Researcher: The target is an Lrp/AsnC family transcriptional regulator from a Verrucomicrobiota bacterium: MDSTDLKILALIQNDARVAHATVGERLGLTAPAVHARIKRLEREGIIRGYLTSIDPEAVNQNLLAFVRVTNNATGGAEEKFEAFIREESNILECHDISGEDSYLLKIRVDSPSSLRQLLARIRDFPGVERTVTSISLCTIKESGGPPLARESSAVEETETMIDRSERA

The starting design is an 84-residue minibinder: GRRAHWFTFDEDKDPELHKKFARAAKDLDFKEAKRLFKELFGDDADDFTPEQQFLIFITFIAFYFDDDDDIDFDDYYRRFRRFQ

Backbone model:
Amino acid sequence: MDSTDLKILALIQNDARVAHATVGERLGLTAPAVHARIKRLEREGIIRGYLTSIDPEAVNQNLLAFVRVTNNATGGAEEKFEAFIREESNILECHDISGEDSYLLKIRVDSPSSLRQLLARIRDFPGVERTVTSISLCTIKESGGPPLARESSAVEETETMIDRSERA
Amino acid sequence: GRRAHWFTFDEDKDPELHKKFARAAKDLDFKEAKRLFKELFGDDADDFTPEQQFLIFITFIAFYFDDDDDIDFDDYYRRFRRFQ
């Protein structure tokens, strides 16, 4: 992966629908050359897919909670819990965090009642000892993609400063 | 944005205080519910907007009473706001 690939990734992370010709104009490439690089990045698994950013309030999923689950299960019981997690659409993220065998869950639901019901199902798994729930009241920032290299930052600064035609 | 950004509850911590608050809120005893809310959240209690307080109230009701589906939350909100 070269610096041109990183610049392409930065542009499409910002707008996945950007025209390849537009990307080419910014980077000094032809549209077919941009297309070929993107297809290679997809084939290599560097681009894992394309996702739509959806307003949770518009789809009645605006209650955001983070739940720490203390799970002291042994044997195969963790596998059943993790399988449930993978299948539950209201659980957006699950991370195994250090310490007392804790998971950190990111959850979106439509109501406190739905949250309670989901937590009750979580607590019914063998080995789940404790849940601690933090309900978000205000989201300051929520980003899905990883940070990109310095050249990606330069591209963003250039785009953000599009009205800086007076650069000397 | 500088006020409360989340609230946290641990179901194993102070369960009797949680239940008292939830009961007062469910019974529309807003004077007692506000007093218990201050006990629960201390100085942070003043950082919640009325809308955030309402969310906290109905969350505690939902968590401690299985029959919360019987509550008309539009009517509850109207009564809650009138008390404010």
């Amino acid at each position: 992966m070269d610096s041109t690939d990183l610049k392409i990734l930065a542009l499409i992370q910002n707008d996945a629908r950007v025209a390849h010709a537009t990307v080419g104009e910014r980077l000094g490439l032809t549209a077919p050359a941009v297309h070929a690089r993107i297809k290679r990045l997809e084939r290599e698994g560097i681009i894992r897919g394309y996702l739509t950013s959806i307003d949770p309030e518009a789809v009645n999923q605006n209650l955001l909670a983070f739940v720490r689950v203390t799970n002291n299960a042994t044997g195969g019981a963790e596998e059943k819990f993790e399988a449930f997690i993978r299948e539950e659409s209201n659980i957006l993220e699950c991370h195994d965090i250090s310490g007392e065998d804790s998971y950190l869950l990111k959850i979106r639901v439509d109501s406190p009642s739905s949250l309670r019901q989901l937590l009750a199902r979580i607590r019914d798994f063998p080995g789940v000892e404790r849940t601690v729930t933090s309900i978000s009241l205000c989201t300051i920032k929520e980003s899905g993609g990883p940070p990109l290299a310095r050249e990606s930052s330069a591209v963003e600064e250039t785009e953000t400063m599009i009205d800086r035609s007076e650069r000397a | 944005g500088r006020r409360a950004h989340w609230f946290t509850f641990d179901e194993d911590k102070d369960p009797e205080l949680h239940k008292k608050f939830a009961r007062a809120a469910k019974d529309l005893d807003f004077k007692e519910a506000k007093r218990l809310f201050k006990e629960l959240f201390g100085d942070d209690a003043d950082d919640f907007t009325p809308e955030q307080q309402f969310l906290i109230f109905i969350t505690f009701i939902a968590f401690y009473f299985d029959d919360d589906d019987d509550i008309d939350f539009d009517d509850y909100y109207r009564r809650f706001r009138r008390f404010q």

Where do they meet?

Modeller: Binder residues 5 to 9 run alongside target residues Thr133 to Cys138, pairing backbone to backbone. The binder's fourth helix rests against the target helix carrying Pro112, Leu115, Arg116 and Leu119, and acidic binder residues reach target Arg116, Arg123 and Arg130. Throughout, residues numbered above 100 belong to the target and all others to the binder. Every structure and outcome here is a computed prediction, untested by experiment.

Researcher: Round 1 is Asp12Arg/Phe63Arg/Asp66Asn. What do the original residues touch, and what happens?

Modeller: Asp12 grazes Glu129 and Arg130, Phe63 rests against Leu115, Arg116 and Leu119, and Asp66 forms a salt bridge with Arg116. The result is a large predicted loss, with no reliable placement of the binder. Adding positive charge near target arginines and removing a hydrophobic contact could both contribute.

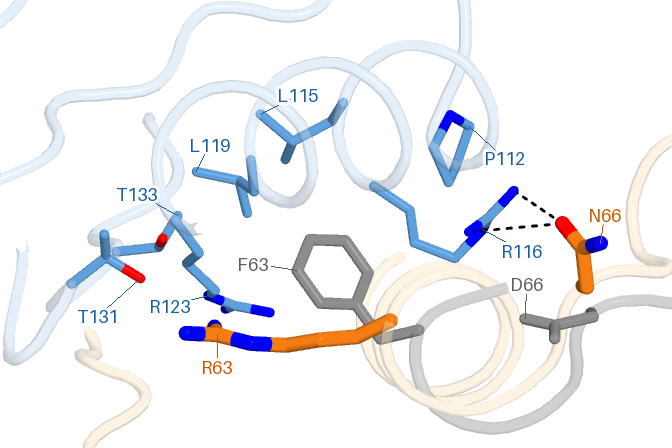
Phe63Arg and Asp66Asn near target Leu115, Arg116 and Leu119, with old side chains gray, new ones orange and target residues blue. Dashes in these pictures mark polar contacts in a single prediction; the text follows the consensus of the predictions, so the two can differ.

Researcher: What about Trp6Glu/Asp10Ala in round 2?

Modeller: Trp6 lightly brushes Ser134 to Leu137, while Asp10 pairs with Arg130 and lies against Val132. The modelled interaction gets weaker. Glu6 remains peripheral, and Ala10 keeps the Val132 contact but cannot make the salt bridge, which is the likelier cost.

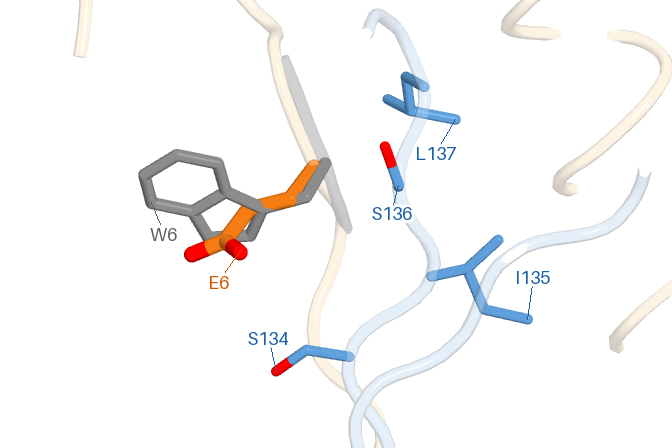
Trp6Glu beside target Ser134, Ile135, Ser136 and Leu137.

Researcher: Round 3 tries Asp68Ser/Phe80Met.

Modeller: Asp68 hydrogen bonds to Ser113, and Phe80 has no lasting contact with the target. The pair is predicted to be harmless, though no improvement. Neither new residue engages the target, so that hydrogen bond seems dispensable.

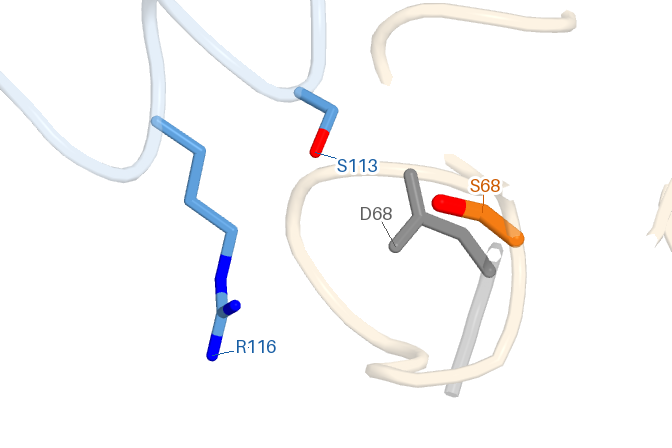
Asp68Ser near target Ser113 and Arg116.

Researcher: How does Phe9Tyr/Asp12Glu fare in round 4?

Modeller: Phe9 makes a backbone hydrogen bond with Thr133, and Asp12 just reaches Glu129 and Arg130. Predicted binding is essentially unchanged. Tyr9 keeps the backbone bond, and the longer Glu12 forms a salt bridge with Arg130. Both preserve the original chemistry, which probably explains the tolerance. We still build on the starting design.

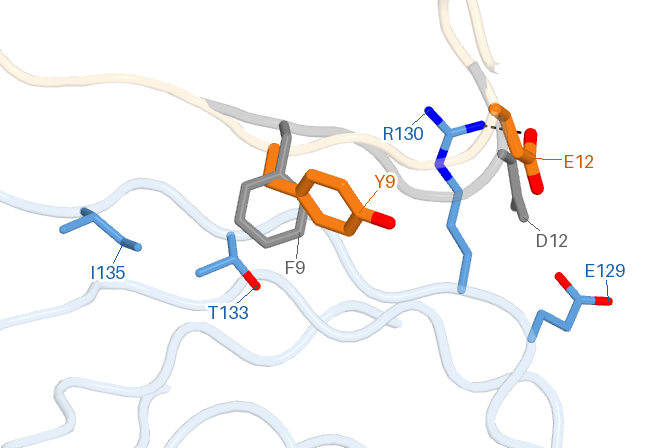
Phe9Tyr and Asp12Glu with target Glu129, Arg130, Thr133 and Ile135.

Researcher: Round 5 brings Glu11Asn/Phe48Leu.

Modeller: Glu11 has a salt bridge with Arg123, and Phe48 sits against Leu137. This variant is a poorer predicted binder. Asn11 loses the bridge, the smaller Leu48 hardly reaches Leu137, and binder Lys13 ends up near the like-charged Arg130. Gln52 and Ile56 make new contacts with Leu137, but these apparently do not compensate.

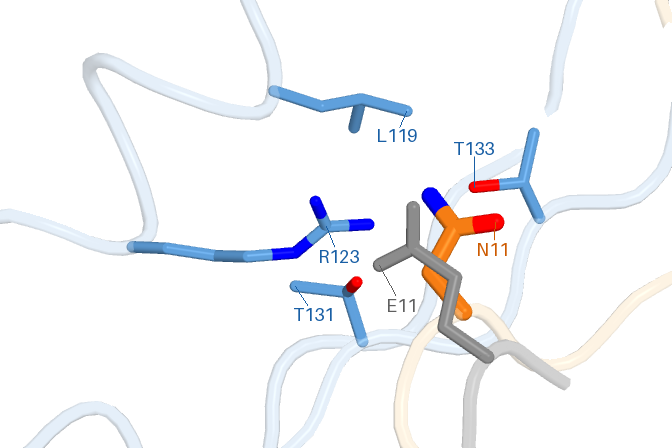
Glu11Asn among target Leu119, Arg123, Thr131 and Thr133.

Researcher: And Trp6Ser/Phe80Tyr in round 6?

Modeller: Trp6 only skims Ser134 to Leu137, and Phe80 makes no regular target contact. Together they give a predicted gain, making this the best design so far. Ser6 still only skims the target and Tyr80 stays clear, so the contacts do not explain it. In this new model, Asp12 forms a salt bridge with Arg123, and Asp68 is only faintly in touch with Ser113.

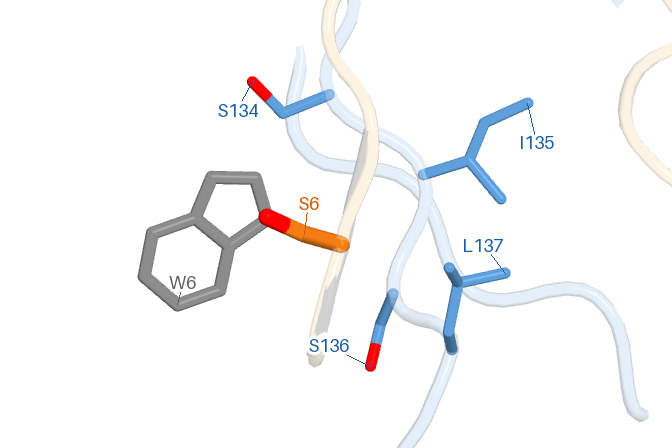
Trp6Ser next to target Ser134, Ile135, Ser136 and Leu137.

Researcher: Round 7 adds Phe7Tyr/Asp66His/Asp68Gln to that design.

Modeller: Phe7 bonds to the Ile135 backbone and lays its ring against Ile135 and Leu137. Asp66 pairs with Arg116, and Asp68 grazes Ser113. The combination is predicted to be very harmful, leaving no trustworthy binding position. A hydroxyl may be unwelcome against those greasy side chains, but two negative charges also disappear, so the cause is unresolved.

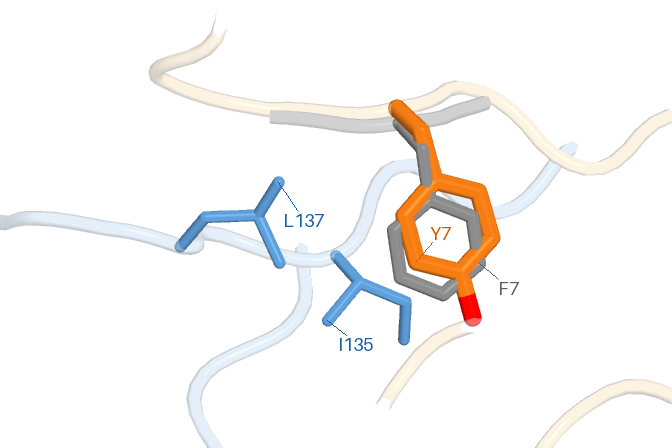
Phe7Tyr with target Ile135 and Leu137.

Researcher: What comes of Asp12Ala/Phe63Asn in round 8?

Modeller: Asp12 holds the bridge to Arg123, and Phe63 covers Leu115, Arg116 and Leu119. The modelled interaction gets much weaker, and the binder's placement becomes uncertain. Alanine cannot pair with arginine, and a small polar asparagine is a poor match for two leucines, so either could be responsible.

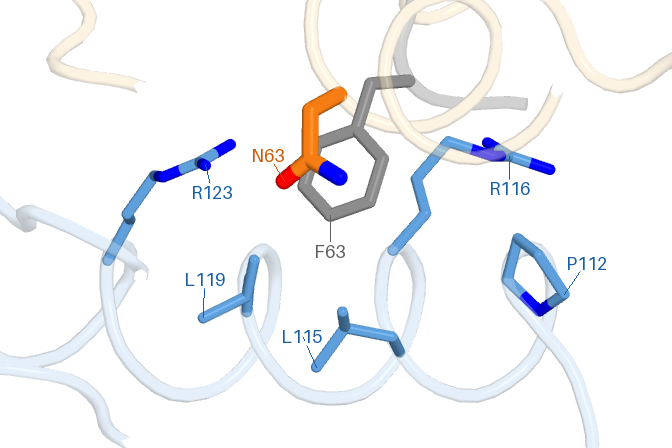
Phe63Asn facing target Leu115, Arg116 and Leu119.

Researcher: Round 9 is Asp12Pro/Ile58Val/Ala62Val.

Modeller: Asp12 pairs with Arg123, while Ile58 and Ala62 both lean on Pro112. There is a large predicted loss. The valines keep contact with Pro112, and Val62 also meets Arg116, but Pro12 lets go of the target. Asp10 loses its salt bridge, Glu11 switches from Arg123 to Arg130, and Thr8 loses its packing against Ser134. Proline may distort this acidic stretch, although the valines cannot be cleared.

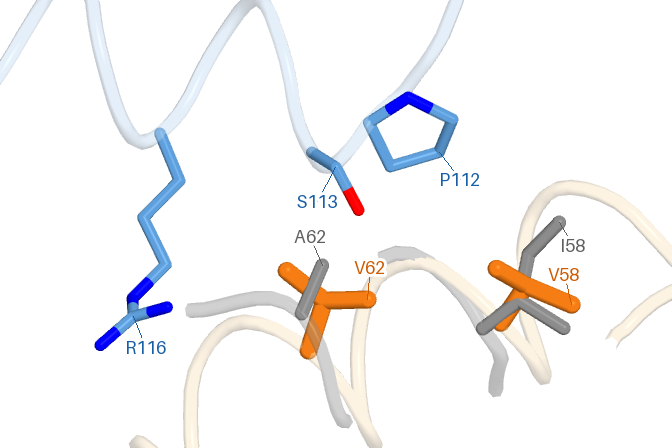
Ala62Val and Ile58Val near target Pro112, Ser113 and Arg116.

Researcher: In round 10, what does Phe9Ala/Asp10Ser/Asp12Met do?

Modeller: Phe9 meets Thr133 through both backbone and packing, Asp10 contacts Arg130 and Val132, and Asp12 pairs with Arg123. This is a far poorer predicted binder, with no dependable docked arrangement. Removing an aromatic ring and two salt bridges at once probably leaves too little to hold the strand in place.

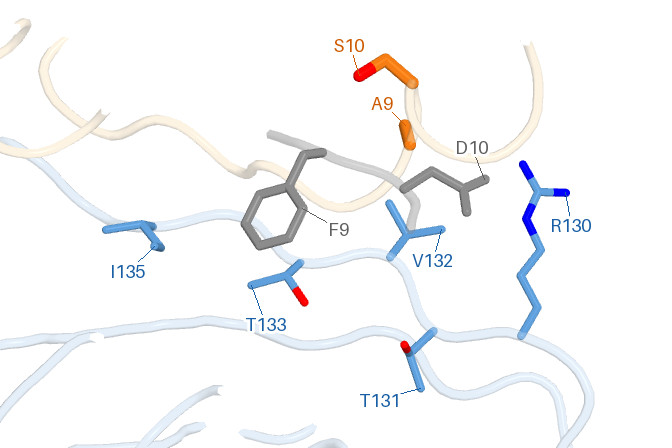
Phe9Ala and Asp10Ser, overlaid on the earlier design's pose, alongside target Arg130 to Thr133 and Ile135.

Researcher: Round 11 tries Phe54Ala/Phe73Thr.

Modeller: These phenylalanines lie in the binder's fourth and fifth helices, and neither has a consistent target contact. Replacing them is predicted to be helpful, and this becomes the best design so far. Ala54 and Thr73 do not engage the target either. An effect on the binder's own packing is possible, but the interface offers no explanation.

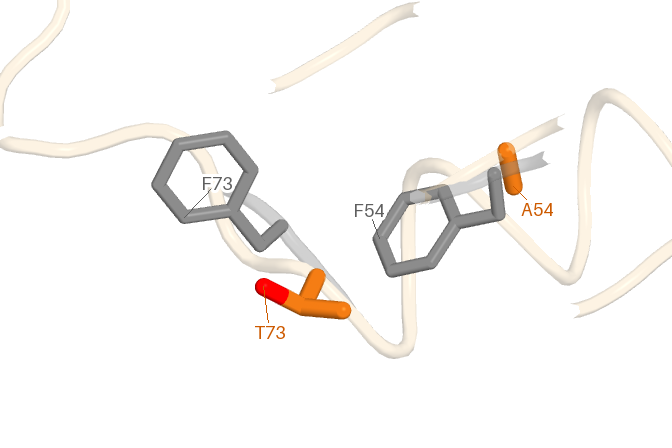
Phe54Ala and Phe73Thr, with no target residue close enough to be drawn.

Researcher: What about Ala4Ile/Asp12Tyr in round 12?

Modeller: Ala4 brushes Leu137, and Asp12 has its bridge to Arg123. The outcome is a predicted loss. Ile4 gets no more purchase than alanine, Tyr12 lies against Arg130, and His5 picks up Ile140. The extra packing seems a poor trade for the charge pair.

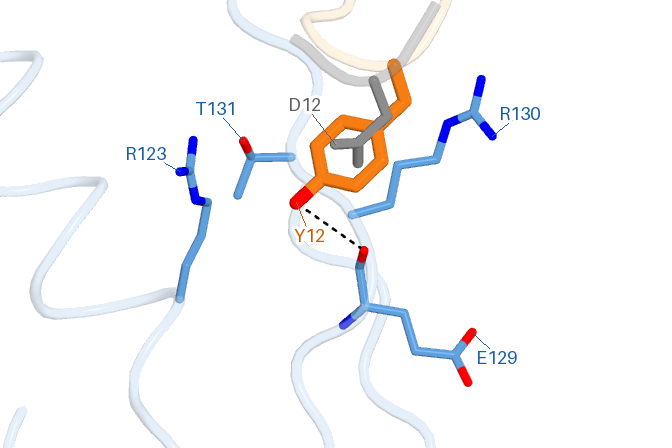
Asp12Tyr near target Arg123, Glu129, Arg130 and Thr131.

Researcher: Round 13 pairs Phe63Tyr/Asp66Lys.

Modeller: Phe63 rests on Leu115, Arg116 and Leu119, and Asp66 is bridged to Arg116. The modelled interaction stays about as strong, and the round 11 design remains our base. Tyr63 keeps all those contacts and adds Pro112, while Lys66 only grazes Ser113 and Gln117. Elsewhere, Tyr64 gains a backbone hydrogen bond with Arg116 and Phe9 reaches Ile135, though Lys19 comes near the like-charged Arg116. Either the Asp66 bridge matters little or the new contacts offset its loss.

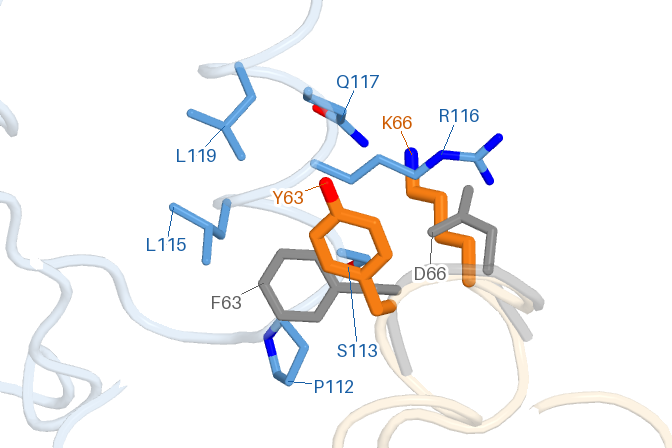
Phe63Tyr and Asp66Lys near target Pro112, Leu115, Arg116 and Leu119, with the old binder overlaid on the new pose.

Researcher: How does round 14 go, with Asp10Asn/Asp12Phe?

Modeller: Asp10 pairs with Arg130 and touches Val132, and Asp12 pairs with Arg123. The substitutions are predicted to be very harmful. Asn10 still touches Val132 and Phe12 lies against Arg123, but both salt bridges are gone. Since asparagine is nearly the same shape as aspartate, and contact persists at both positions, charge is probably what is missing.

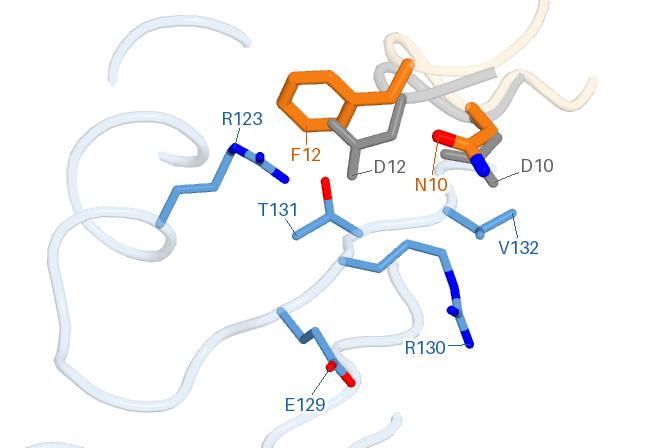
Asp10Asn and Asp12Phe with target Arg123, Arg130 and Val132.

Researcher: Round 15 is His5Arg/Lys26Arg/Asp68Ser.

Modeller: His5 makes backbone hydrogen bonds with Leu137 and Cys138, Lys26 has no stable target contact, and Asp68 brushes Ser113. The modelled interaction gets weaker. Arg5 keeps the backbone bonds and adds packing against Cys138 and Ile140, while Arg26 and Ser68 stay off the target. These contacts do not account for the loss.

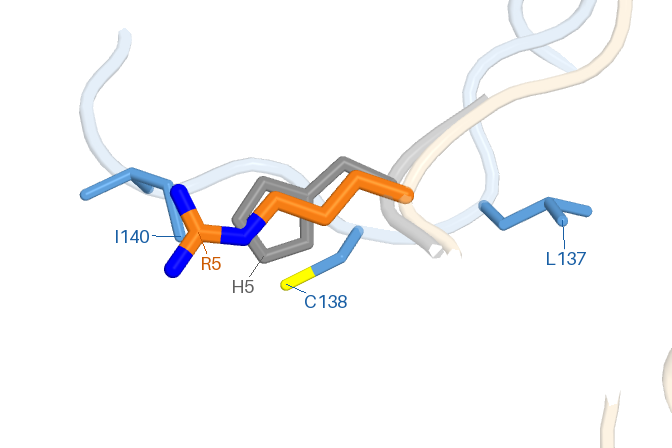
His5Arg beside target Leu137, Cys138 and Ile140.

Researcher: And Phe63Trp/Asp68Ser in round 16?

Modeller: Phe63 lies across Leu115, Arg116 and Leu119, and Asp68 has its slight touch on Ser113. This makes a poorer predicted binder. Trp63 retains those partners and adds a backbone hydrogen bond with Arg116, while Ser68 loses contact. Tryptophan may be too bulky here. However, Asp68Ser, though tolerated in round 3, also appears in the round 15 loss and could share the blame.

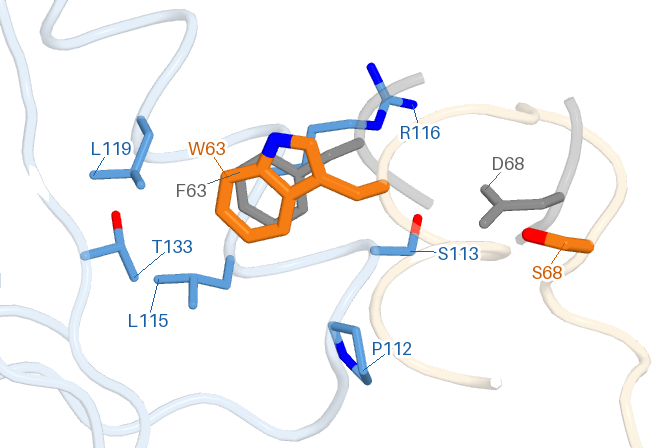
Phe63Trp and Asp68Ser near target Ser113, Leu115, Arg116 and Leu119.

Researcher: Round 17 tries Ser6Tyr/Phe63Met.

Modeller: Ser6 skims Ile135 to Leu137, and Phe63 sits on its usual patch of Leu115, Arg116 and Leu119. The pair brings a predicted loss. Both new residues keep the same partners, but packing is lost between Thr8 and Ser134, Phe9 and Thr133, and Thr59 and Pro112. A flexible methionine may seat the helix less well than a ring, or renewed bulk at position 6 may disturb the strand.

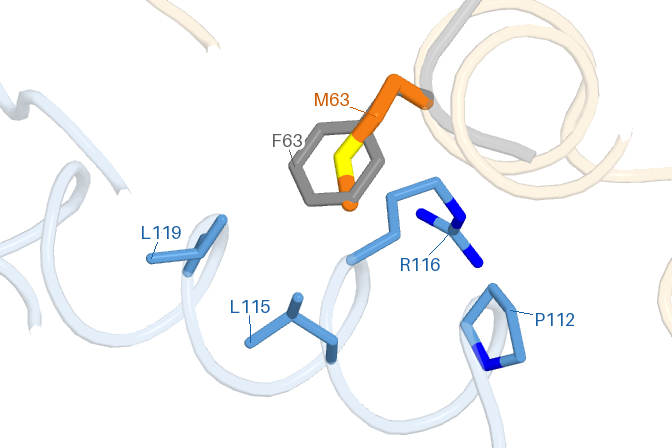
Phe63Met with target Pro112, Leu115, Arg116 and Leu119.

Researcher: What happens with Arg3Pro/His5Arg/Pro15Arg in round 18?

Modeller: His5 bonds to the backbone of Leu137 and Cys138, while Arg3 and Pro15 have no persistent target contacts. The modelled interaction gets stronger, and this becomes the best design so far. Arg5 keeps its bonds and nestles against Cys138, while Pro3 and Arg15 stay clear. Glu11 and Asp12 now hydrogen bond to the Thr131 backbone, and Asp12 also lies against Arg130. Removing Pro15 may let that loop settle closer, but no substitution is isolated, and His5Arg was also part of a predicted loss.

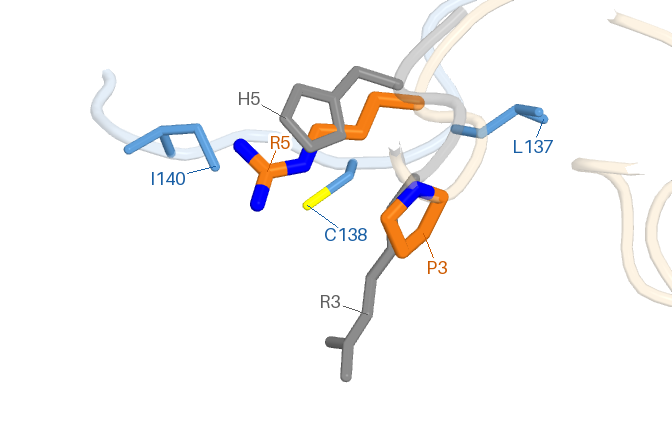
His5Arg and Arg3Pro near target Leu137, Cys138 and Ile140.

Researcher: Which design is best overall?

Modeller: The round 18 design, which carries Arg3Pro/His5Arg/Trp6Ser/Pro15Arg/Phe54Ala/Phe73Thr/Phe80Tyr. It is a far better predicted binder than the start, with a confidently modelled interface: GRPARSFTFDEDKDRELHKKFARAAKDLDFKEAKRLFKELFGDDADDFTPEQQALIFITFIAFYFDDDDDIDTDDYYRRYRRFQ

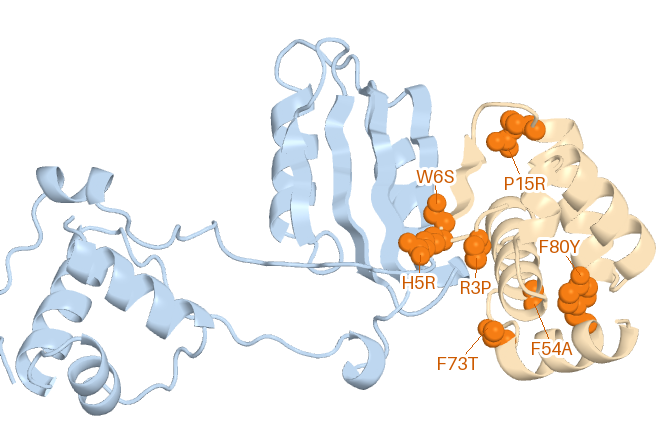
The whole final complex, with the target pale blue, the binder pale orange and side chains that differ from the start as orange spheres.

Researcher: So what does this target want from a binder?

Modeller: The predictions favor a strand whose backbone pairs with the target from Thr131 to Cys138, through binder positions 5, 7, 9 and 11. Phe7 and Phe48 supply hydrophobic cover for Ile135 and Leu137, and position 9 accepts phenylalanine or tyrosine. Serine suffices at position 6.

They also favor acidic side chains at positions 10, 11 and 12, facing Arg123 and Arg130. Every variant that removes one of these charges is a predicted loss, although each carries other substitutions too, whereas glutamate at 12 is tolerated.

On the helical side, Ile58, Thr59 and Ala62 cover Pro112, and position 63 does best with phenylalanine or tyrosine against Leu115, Arg116 and Leu119. Variants with arginine or asparagine there fare much worse, and those with tryptophan or methionine also fall short. The Asp66 and Asp68 contacts look more negotiable.

The predictions therefore argue against neutralizing the acidic stretch, stripping the rings from the hydrophobic contacts, or counting on bulk to replace a salt bridge. Positions outside the interface deserve attention too, since every predicted gain includes a substitution there.